# Side-chain changes in a nanobody modelled against acyl carrier protein

The site on bacterial acyl carrier protein posed a problem of mixed chemistry: a largely helical surface on which exposed hydrophobic side chains lay among acidic ones. A binder to such a surface has to cover nonpolar groups without leaving nearby carboxylates cut off from both water and a partner. The binder here was a 115-residue nanobody. All structures and binding outcomes described below came from computation, and none was measured.

Target sequence: MIFEKVKELIAEELGIEEDTITLESDLTEDLGADSLDAIELIMEIESQFDVEIADSEATKIKLVSDIVKYLENQGK

Starting nanobody: QLQLVESGGGLVQAGGSMRLSCAASRNVDDYFVGWHRQAPGKQRELVAKIFGDNPDYADSVKGRFTISRDNTKNTVYLQMNSLKVEDTAVYYCAAWQPFAGEDYWGQGTQVTVSS

A model of the two together, with the target as the first chain:
Amino acid sequence: MIFEKVKELIAEELGIEEDTITLESDLTEDLGADSLDAIELIMEIESQFDVEIADSEATKIKLVSDIVKYLENQGK
Amino acid sequence: QLQLVESGGGLVQAGGSMRLSCAASRNVDDYFVGWHRQAPGKQRELVAKIFGDNPDYADSVKGRFTISRDNTKNTVYLQMNSLKVEDTAVYYCAAWQPFAGEDYWGQGTQVTVSS
Repeated sequence: MIFEKVKELIAEELGIEEDTITLESDLTEDLGADSLDAIELIMEIESQFDVEIADSEATKIKLVSDIVKYLENQGK
Repeated sequence: QLQLVESGGGLVQAGGSMRLSCAASRNVDDYFVGWHRQAPGKQRELVAKIFGDNPDYADSVKGRFTISRDNTKNTVYLQMNSLKVEDTAVYYCAAWQPFAGEDYWGQGTQVTVSS
């Protein structure tokens, strides 16, 4: 499941517990990602799902659900 | 404000090479920096991006294009080899941050590959 894989990645990259992560979580305000965390998380998502996230998509991502929706739209 | 200035574009024969430069007005260590291109009648597409020493490429250019940076000059380069007519486009430098972050764009430089 995409959400479960994304949740595991976020927990690992940010050093937080998976059970605090929901689809409605704000990556910066709720989960505490700073700009470096955000870049590194994007790079890890691209690697794990074999996608390339363009700037126009990356700057629109705010919630965990935005990542999941993007990946679903890419057929992942 | 961050300003990005592209240079190096022009006319080149198919099979040839060209190097584009993107000079940033300040440090971009906390940004993805990359190149997008837009051919006539097509959507703008990401070609290559770099963060630190980690480049990433669109499939259409892998093995032919190389992105690199010179942090002493706040400059990012795109080396384009084995150019094809299909590579003809306006190439834009961009710097961006994810998660409702900032993005900045250069003015674009025309690359024309003739057969």

Residues were numbered sequentially along each chain, without an antibody numbering scheme.

## 1. V28I and P98L

The first mutant combined V28I in CDR1 with P98L in CDR3. Binder Val28 had no lasting contact with the target, whereas Pro98 rested against target Ala38, Ile39, Ile42 and Ala58. These two loop changes were predicted to weaken binding, and the starting design was kept.

Ile28 also found no partner, and Leu98 retained only target Ala38 and Ile39. The binder moved, and its Phe32 left target Ile42 and Met43. Leucine may have fitted less well than the compact proline ring, although the two changes were not separated.

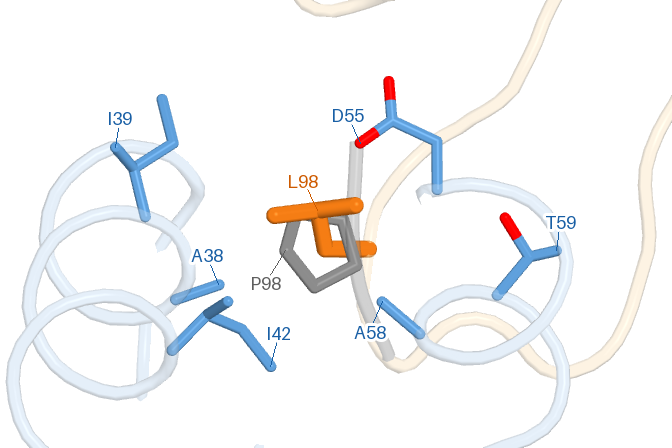
P98L near target Ala38, Ile39, Ile42 and Ala58, with the old side chain gray, the new one orange and target residues blue. These views use one predicted model apiece and draw its polar contacts as dashes; the text counts only contacts that most of the models share.

## 2. D56R and Q97N

This mutant carried D56R in CDR2 and Q97N in CDR3. Binder Asp56 lay near the like charges of target Glu46 and Glu52, and Gln97 only grazed target Ser35 and Thr59. With both changes in place, the target was predicted to be engaged better than by the starting design, and the mutant became the best design so far.

In a shifted pose, Arg56 lay against target Met43 and Glu46, forming a hydrogen bond to the Met43 backbone and a salt bridge to Glu46. Asn97 met target Ile39. Elsewhere, binder Lys62 paired with target Glu52 and binder Trp96 hydrogen-bonded to target Asp55, while binder Lys49 lost its bridge to Glu46. Turning repulsion into attraction plausibly helped, but neither change could be credited alone.

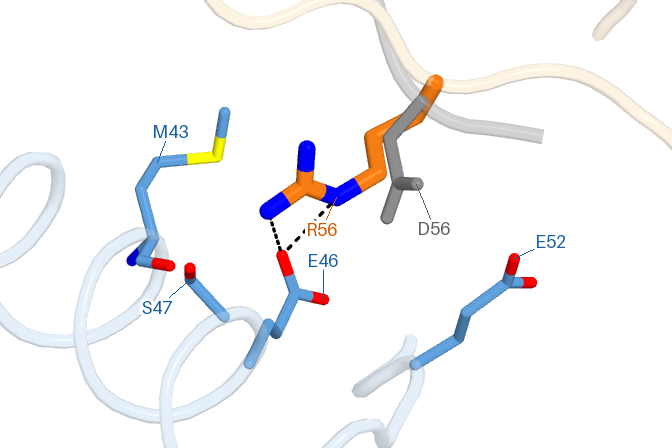
D56R with target Met43, Glu46, Ser47 and Glu52.

## 3. F99M

F99M replaced a CDR3 ring that touched target Ser35, Ala38, Ile39, Ile42, Ala58 and Thr59. Set against the best design so far, the mutant was far inferior in predicted binding, and Phe99 was retained.

No reliable arrangement of the complex emerged, so new contacts could not be assigned. Methionine is hydrophobic too, but its narrow, flexible chain probably could not fill the space between helices as the flat ring had.

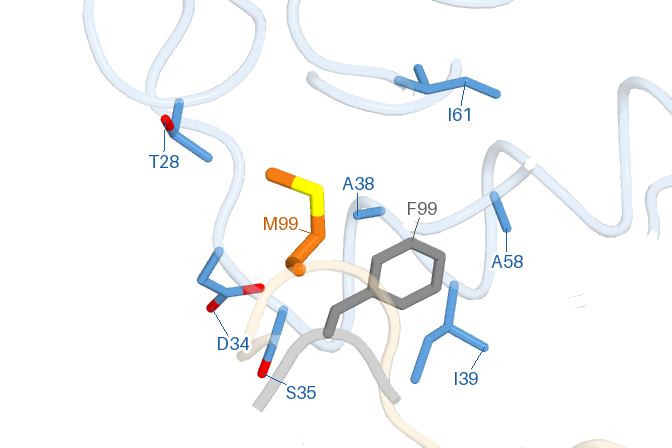
F99M with target Ser35, Ala38, Ile39 and Ala58.

## 4. N54Q

N54Q added a methylene group to a CDR2 side chain that leaned on target Met43. This conservative change in the binder was predicted to strengthen binding, and it was carried forward with D56R and Q97N.

Gln54 kept the Met43 contact and added a hydrogen bond to target Ser47, while binder Asp30 came against target Leu36. The extra length apparently let the amide reach the serine hydroxyl without leaving the methionine.

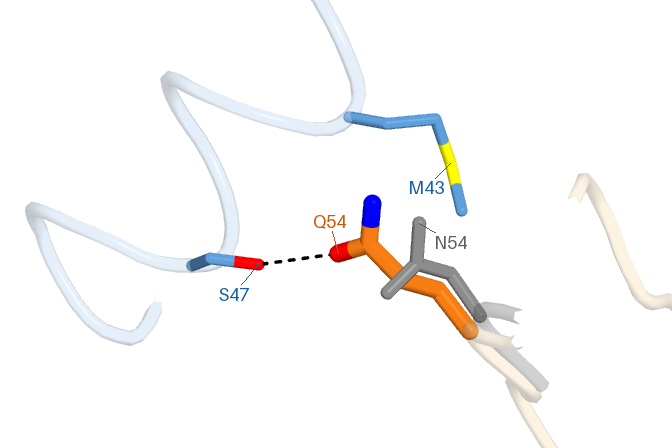
N54Q with target Met43 and Ser47.

## 5. Q54N and N97Q

Q54N and N97Q restored two starting residues while leaving Arg56 in place. Binder Gln54 had contacted target Met43 and Ser47. Asn97, in the best design so far, lay against target Ser35 and Ile39 and hydrogen-bonded to the Ser35 backbone. With both reversions, the modelled binder engaged the target far worse, and neither was kept.

The pose changed, leaving Asn54 on target Met43 and Gln97 on target Ser35, each without its hydrogen bond. Arg56 thus appeared insufficient by itself, and amide reach probably mattered at one or both positions.

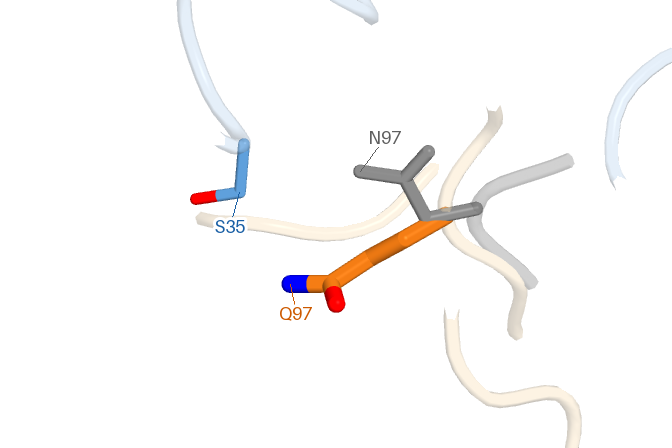
N97Q beside target Ser35, with the old binder superimposed on the new pose.

## 6. R56F and A100G

R56F was paired with A100G in CDR3. Binder Arg56 had engaged target Met43 and Glu46, whereas Ala100 only brushed target Ser35. Compared with the best design so far, this mutant had far inferior computed binding and was dropped.

The binder could not be placed with confidence. Phenylalanine can supply neither the salt bridge nor the hydrogen bond of arginine, and glycine may have loosened the loop next to binder Phe99. Either effect could have contributed.

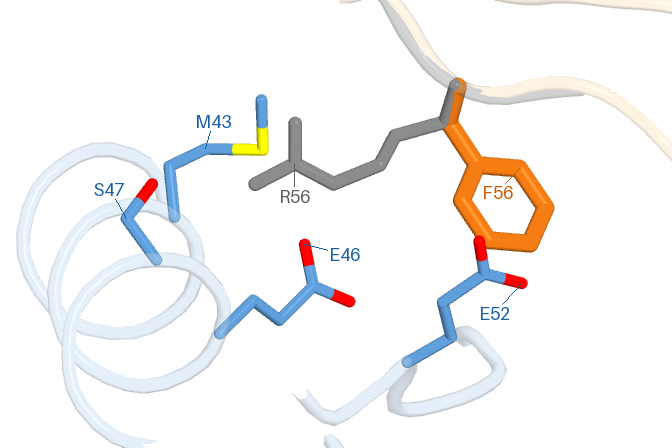
R56F with target Met43, Glu46, Ser47 and Glu52, the mutant superimposed on the earlier design's pose.

## 7. N97L

N97L put a nonpolar side chain of similar size in place of the amide that touched target Ile39 and bonded to the Ser35 backbone. This CDR3 change was predicted to weaken binding greatly, so Asn97 stayed.

Leu97 kept only target Ile39. The binder settled differently, bringing its Leu46 against target Glu52 and Ala54 and breaking a salt bridge between its Lys49 and target Asp55. This single change suggested that the hydrogen bond from Asn97 helped set the orientation of the whole binder.

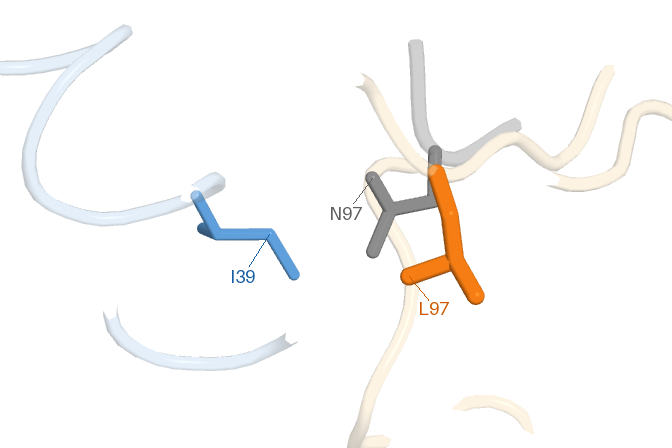
N97L beside target Ile39, with the old binder superimposed on the new pose.

## 8. Y31F and N97Q

Y31F removed the hydroxyl from a CDR1 residue in marginal contact with target Ile39, and N97Q lengthened the amide at target Ser35 and Ile39. With these changes, the target was predicted to be held far less well than by the best design so far, and both were discarded.

Phe31 remained marginal, and Gln97 only skimmed target Ser35 and Thr59 in an altered pose. An effect of Y31F could not be excluded, but the backbone hydrogen bond was lost here as in mutants 5 and 7. Position 97 seemed to need both the polarity and the short reach of asparagine.

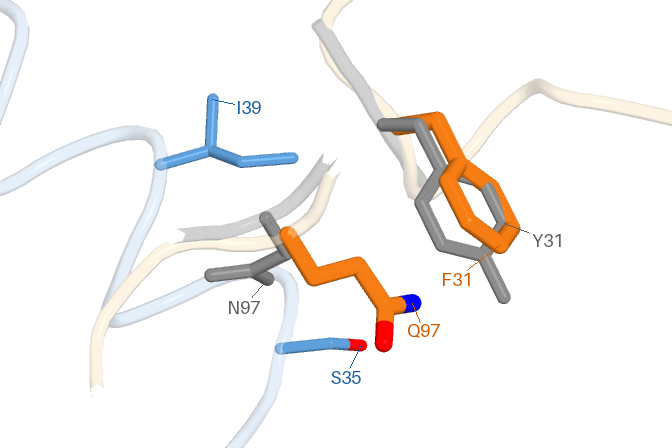
N97Q and Y31F with target Ser35 and Ile39, the old binder superimposed on the new pose.

## 9. Q54R

Q54R introduced a positive charge where binder Gln54 touched target Met43 and hydrogen-bonded to Ser47. Set against the best design so far, the mutant was inferior in predicted binding and was not adopted.

Arg54 stayed on target Met43 and formed a salt bridge with Glu44, but the bond to Ser47 was gone. An ion pair, if exposed to water, may have been worth less than that hydrogen bond, which asparagine had also failed to make.

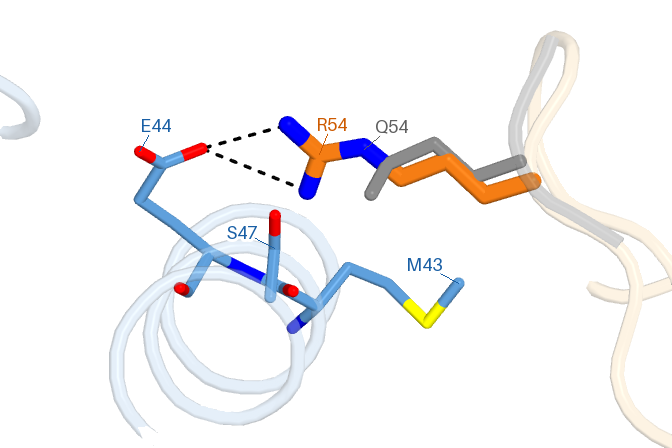
Q54R with target Met43, Glu44 and Ser47.

## 10. Y57K

Y57K replaced a CDR2 tyrosine that had only glancing contact with target Glu52. This aromatic-to-basic change in the binder weakened computed binding greatly, and Tyr57 was kept.

Lys57 made no persistent contact. Binder Lys49 switched from target Asp55 to Glu46, and binder Gln54 from target Ser47 to Glu44. The contacts of position 57 itself did not explain so large a loss, though the ring may have supported neighboring CDR2 residues.

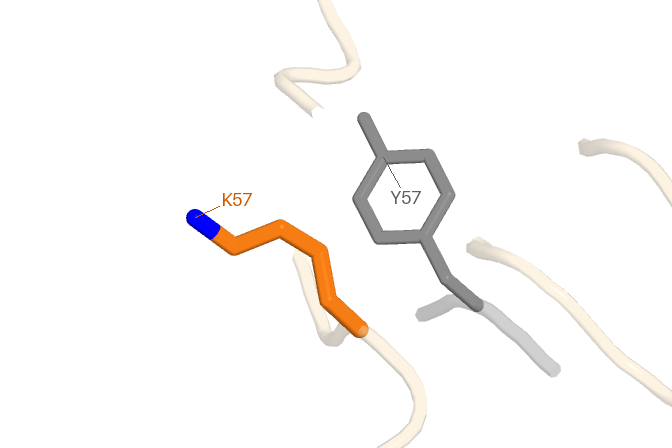
Y57K, with no target residue near enough to be drawn.

## 11. F99M with Gln54 present

F99M was made again, now in the design containing Gln54. The binder's ring still contacted target Ser35, Ala38, Ile39, Ile42, Ala58 and Thr59. With methionine in place, predicted engagement was far worse than for the best design so far, and the change was rejected.

Once more the complex had no dependable pose. The same result in two backgrounds supported the inference that this patch required the shape of the ring as well as its hydrophobicity.

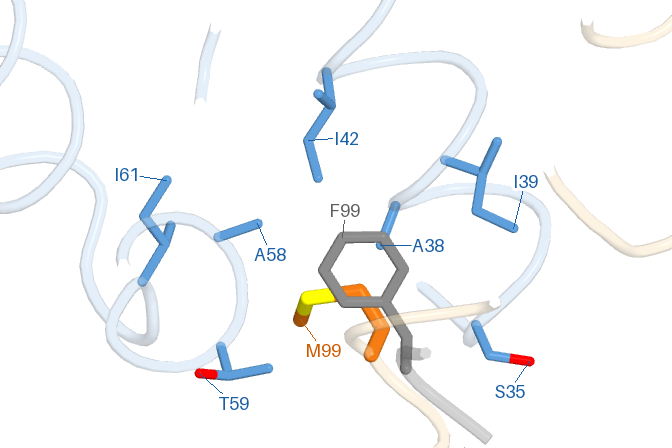
F99M with target Ser35, Ala38, Ile39, Ile42, Ala58 and Thr59.

## 12. R56Y

R56Y replaced the binder arginine that paired with target Glu46 and bonded to the Met43 backbone. When the mutant was compared with the best design so far, its modelled binding was far inferior, and Arg56 remained.

No trustworthy placement was obtained. Tyrosine can donate a hydrogen bond but has no positive charge. Together with the aspartate and phenylalanine seen here earlier, it pointed to a preference for a long cation beside target Glu46.

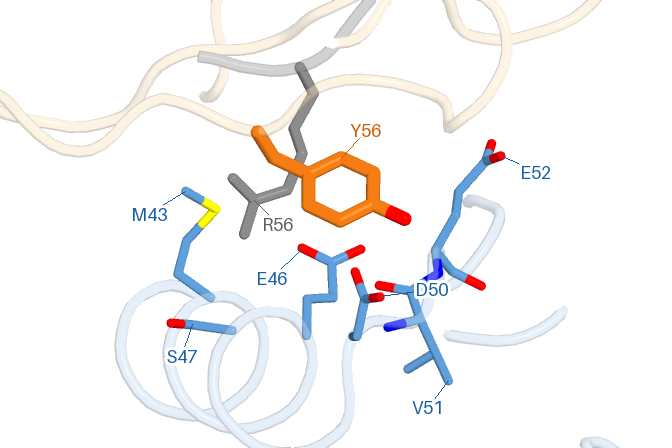
R56Y with target Met43, Glu46, Ser47 and Glu52.

## 13. F32M

F32M exchanged the CDR1 ring lying on target Ile39 and Met43 for a flexible thioether. This nonpolar change in the binder was predicted to weaken binding sharply and was not carried forward.

Met32 touched the same target residues, so its own contacts did not account for the result. However, binder Lys49, Gln54 and Arg56 lost their polar links to target Asp55, Ser47 and the Met43 backbone, respectively. The rigid ring may have maintained the spacing those links required.

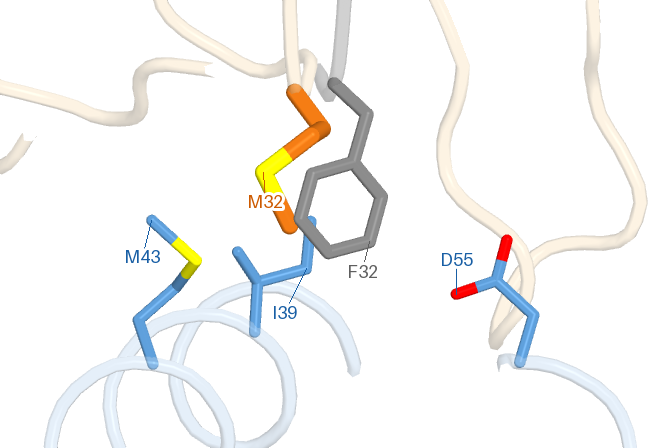
F32M with target Ile39, Met43 and Asp55.

## 14. W96Y

W96Y placed a smaller aromatic residue where binder Trp96, in CDR3, hydrogen-bonded to target Asp55. With this change, the target was expected to be engaged far worse than by the best design so far, and tryptophan was retained.

The position of the binder was too uncertain to define contacts. A phenol presents its hydrogen-bond donor differently from an indole and fills less space, so it may have missed Asp55 or given the loop less support.

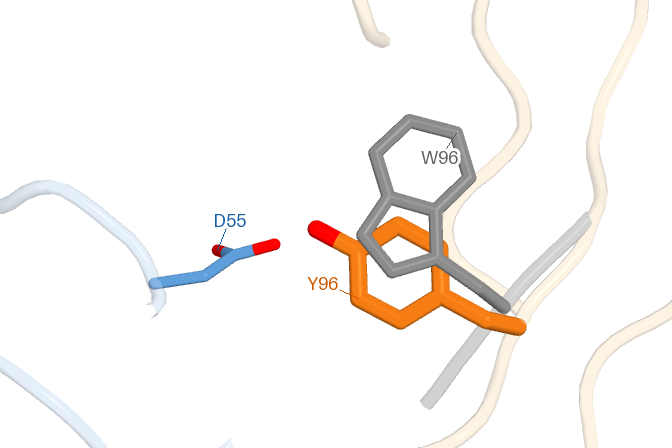
W96Y beside target Asp55, with the mutant superimposed on the earlier design's pose.

## 15. Y57T

Y57T substituted a small, branched residue for the binder tyrosine at the fringe of target Glu52. Against the best design so far, the mutant's predicted binding was inferior, and it was set aside.

Thr57 still grazed Glu52. As with Y57K, binder Lys49 moved from target Asp55 to Glu46, and binder Gln54 lost its bond to target Ser47. The penalty was smaller than with lysine, but both results were consistent with an indirect, structural role for Tyr57.

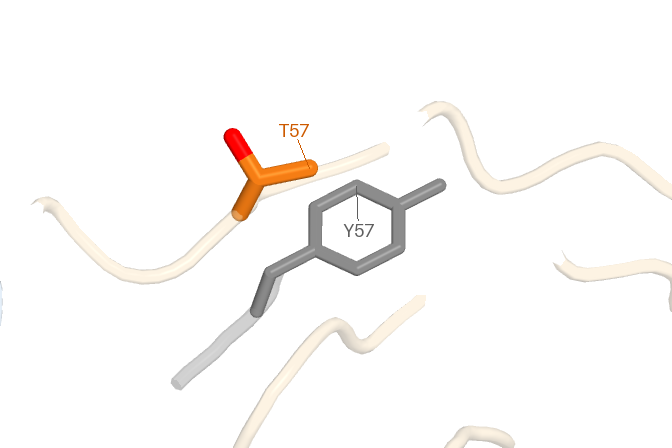
Y57T, with no target residue within drawing range.

## 16. K49Y

K49Y replaced the CDR2 lysine that formed a salt bridge with target Asp55. This charge-removing change in the binder was computed to weaken binding greatly, and Lys49 was kept.

The mutant yielded no well-defined complex. Loss of a positive charge facing an acidic surface was a likely cause, and the bulky ring may also have crowded the interface.

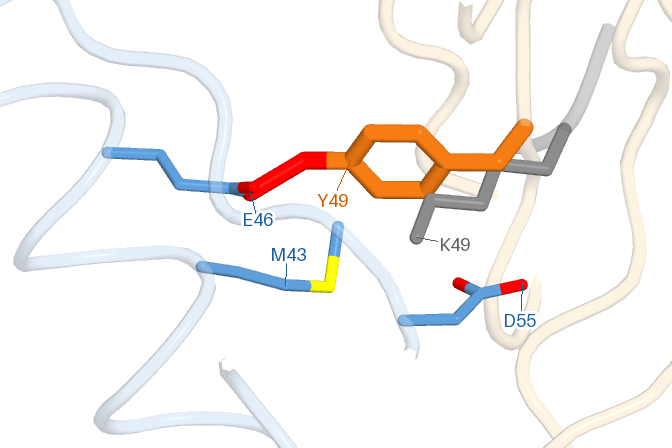
K49Y with target Met43, Glu46 and Asp55.

## 17. Y57R and P98S

This mutant combined Y57R with P98S. Binder Tyr57 scarcely reached target Glu52, and Pro98 now rested on target Asp55. With the pair in place, modelled engagement was far worse than for the best design so far, and neither change was retained.

No credible pose was available for inspection. Other replacements of Tyr57 had been unfavorable alone, and serine could have made CDR3 more mobile, but the share of each change was unknown.

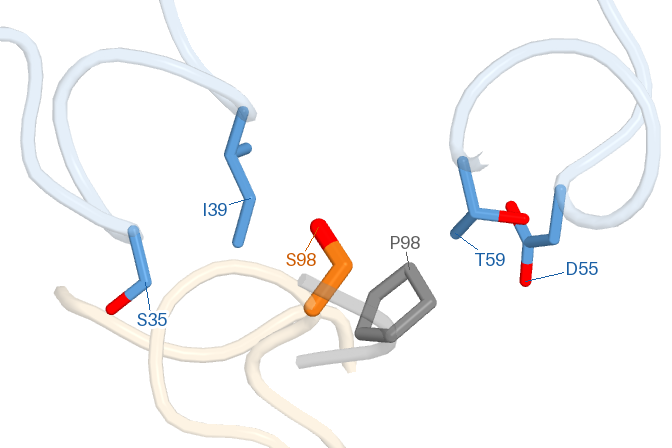
P98S with target Ser35, Ile39, Asp55 and Thr59, the mutant superimposed on the earlier design's pose.

## 18. F32K

F32K put a charged chain in place of the binder ring that covered target Ile39 and Met43. Set beside the best design so far, the mutant had far inferior predicted binding, and Phe32 stayed.

Lys32 still touched both residues and gained a salt bridge to target Asp55, while binder Lys49 turned from Asp55 to target Glu46 and Glu52. As with F32M, binder Gln54 and Arg56 lost their hydrogen bonds to target Ser47 and Met43. The new ion pairs apparently could not make up for the missing ring.

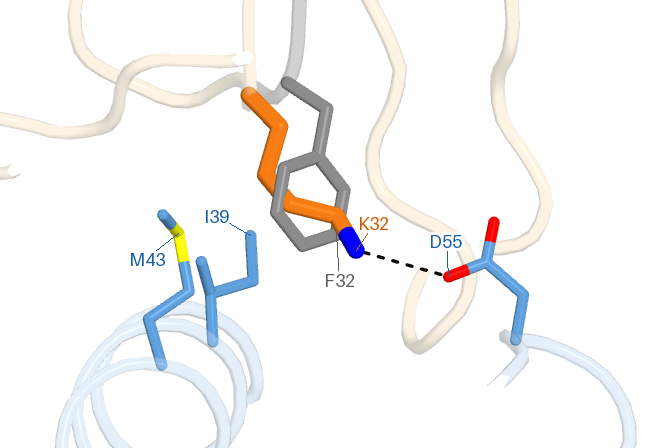
F32K with target Ile39, Met43 and Asp55.

## 19. N97G and P98G

N97G and P98G removed adjacent CDR3 side chains. Binder Asn97 had engaged target Ser35 and Ile39, and Pro98 had touched target Asp55. The double glycine change was predicted to weaken binding severely and was discarded.

The binding geometry could not be established. Besides giving up side-chain contacts, consecutive glycines probably made the loop between binder Trp96 and Phe99 costlier to order. Their individual effects were not resolved.

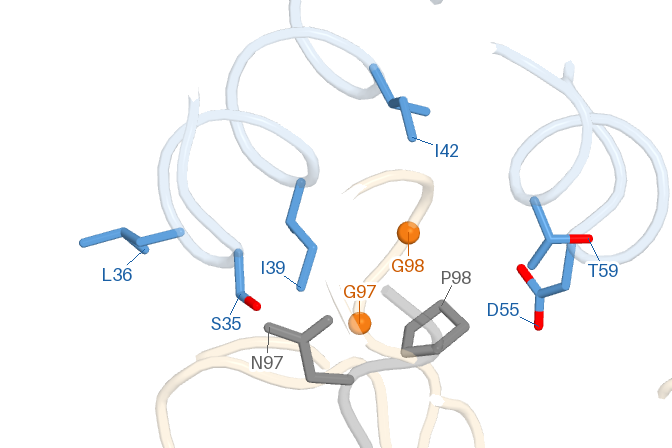
N97G and P98G with target Ser35, Ile39, Asp55 and Thr59.

## Final design and requirements of the site

The best design overall was mutant 4, which carried N54Q, D56R and Q97N. Its predicted binding was far better than that of the starting nanobody, and its interface was modelled with confidence.

Final nanobody: QLQLVESGGGLVQAGGSMRLSCAASRNVDDYFVGWHRQAPGKQRELVAKIFGDQPRYADSVKGRFTISRDNTKNTVYLQMNSLKVEDTAVYYCAAWNPFAGEDYWGQGTQVTVSS

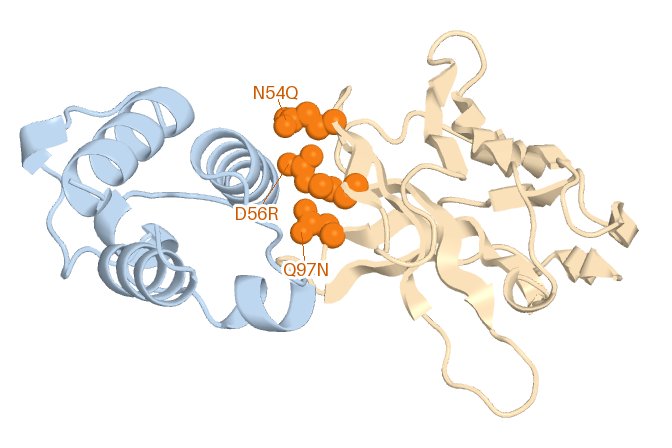
The whole final complex, with the target pale blue, the binder pale orange and the side chains that differ from the start as orange spheres.

The predictions favored aromatic rings over the target's hydrophobic center. Binder Phe99 lay among target Ala38, Ile39, Ile42 and Ala58, and binder Phe32 covered target Ile39 and Met43; methionine substituted for neither. Binder Phe51 also covered target Leu36, Ile39 and Met43, but was never varied.

Around this center, the favored design met target acids with binder cations: Arg56 at Glu46, Lys49 at Asp55 and the untested Lys62 at Glu52. It also used hydrogen-bond donors of matching reach, with Gln54 at target Ser47, the shorter Asn97 at the target Ser35 backbone and Trp96 at target Asp55. The predictions supported keeping binder Tyr57 despite its slight contact, and probably Pro98, which was changed only in combination.

They argued against an acidic or aromatic residue at binder position 56, flexible replacements for the central rings and added glycines in CDR3. They also gave no support to adding positive charge simply because the target was acidic: the new salt bridges from binder positions 32 and 54 both came with lost hydrogen bonds and weaker predicted binding.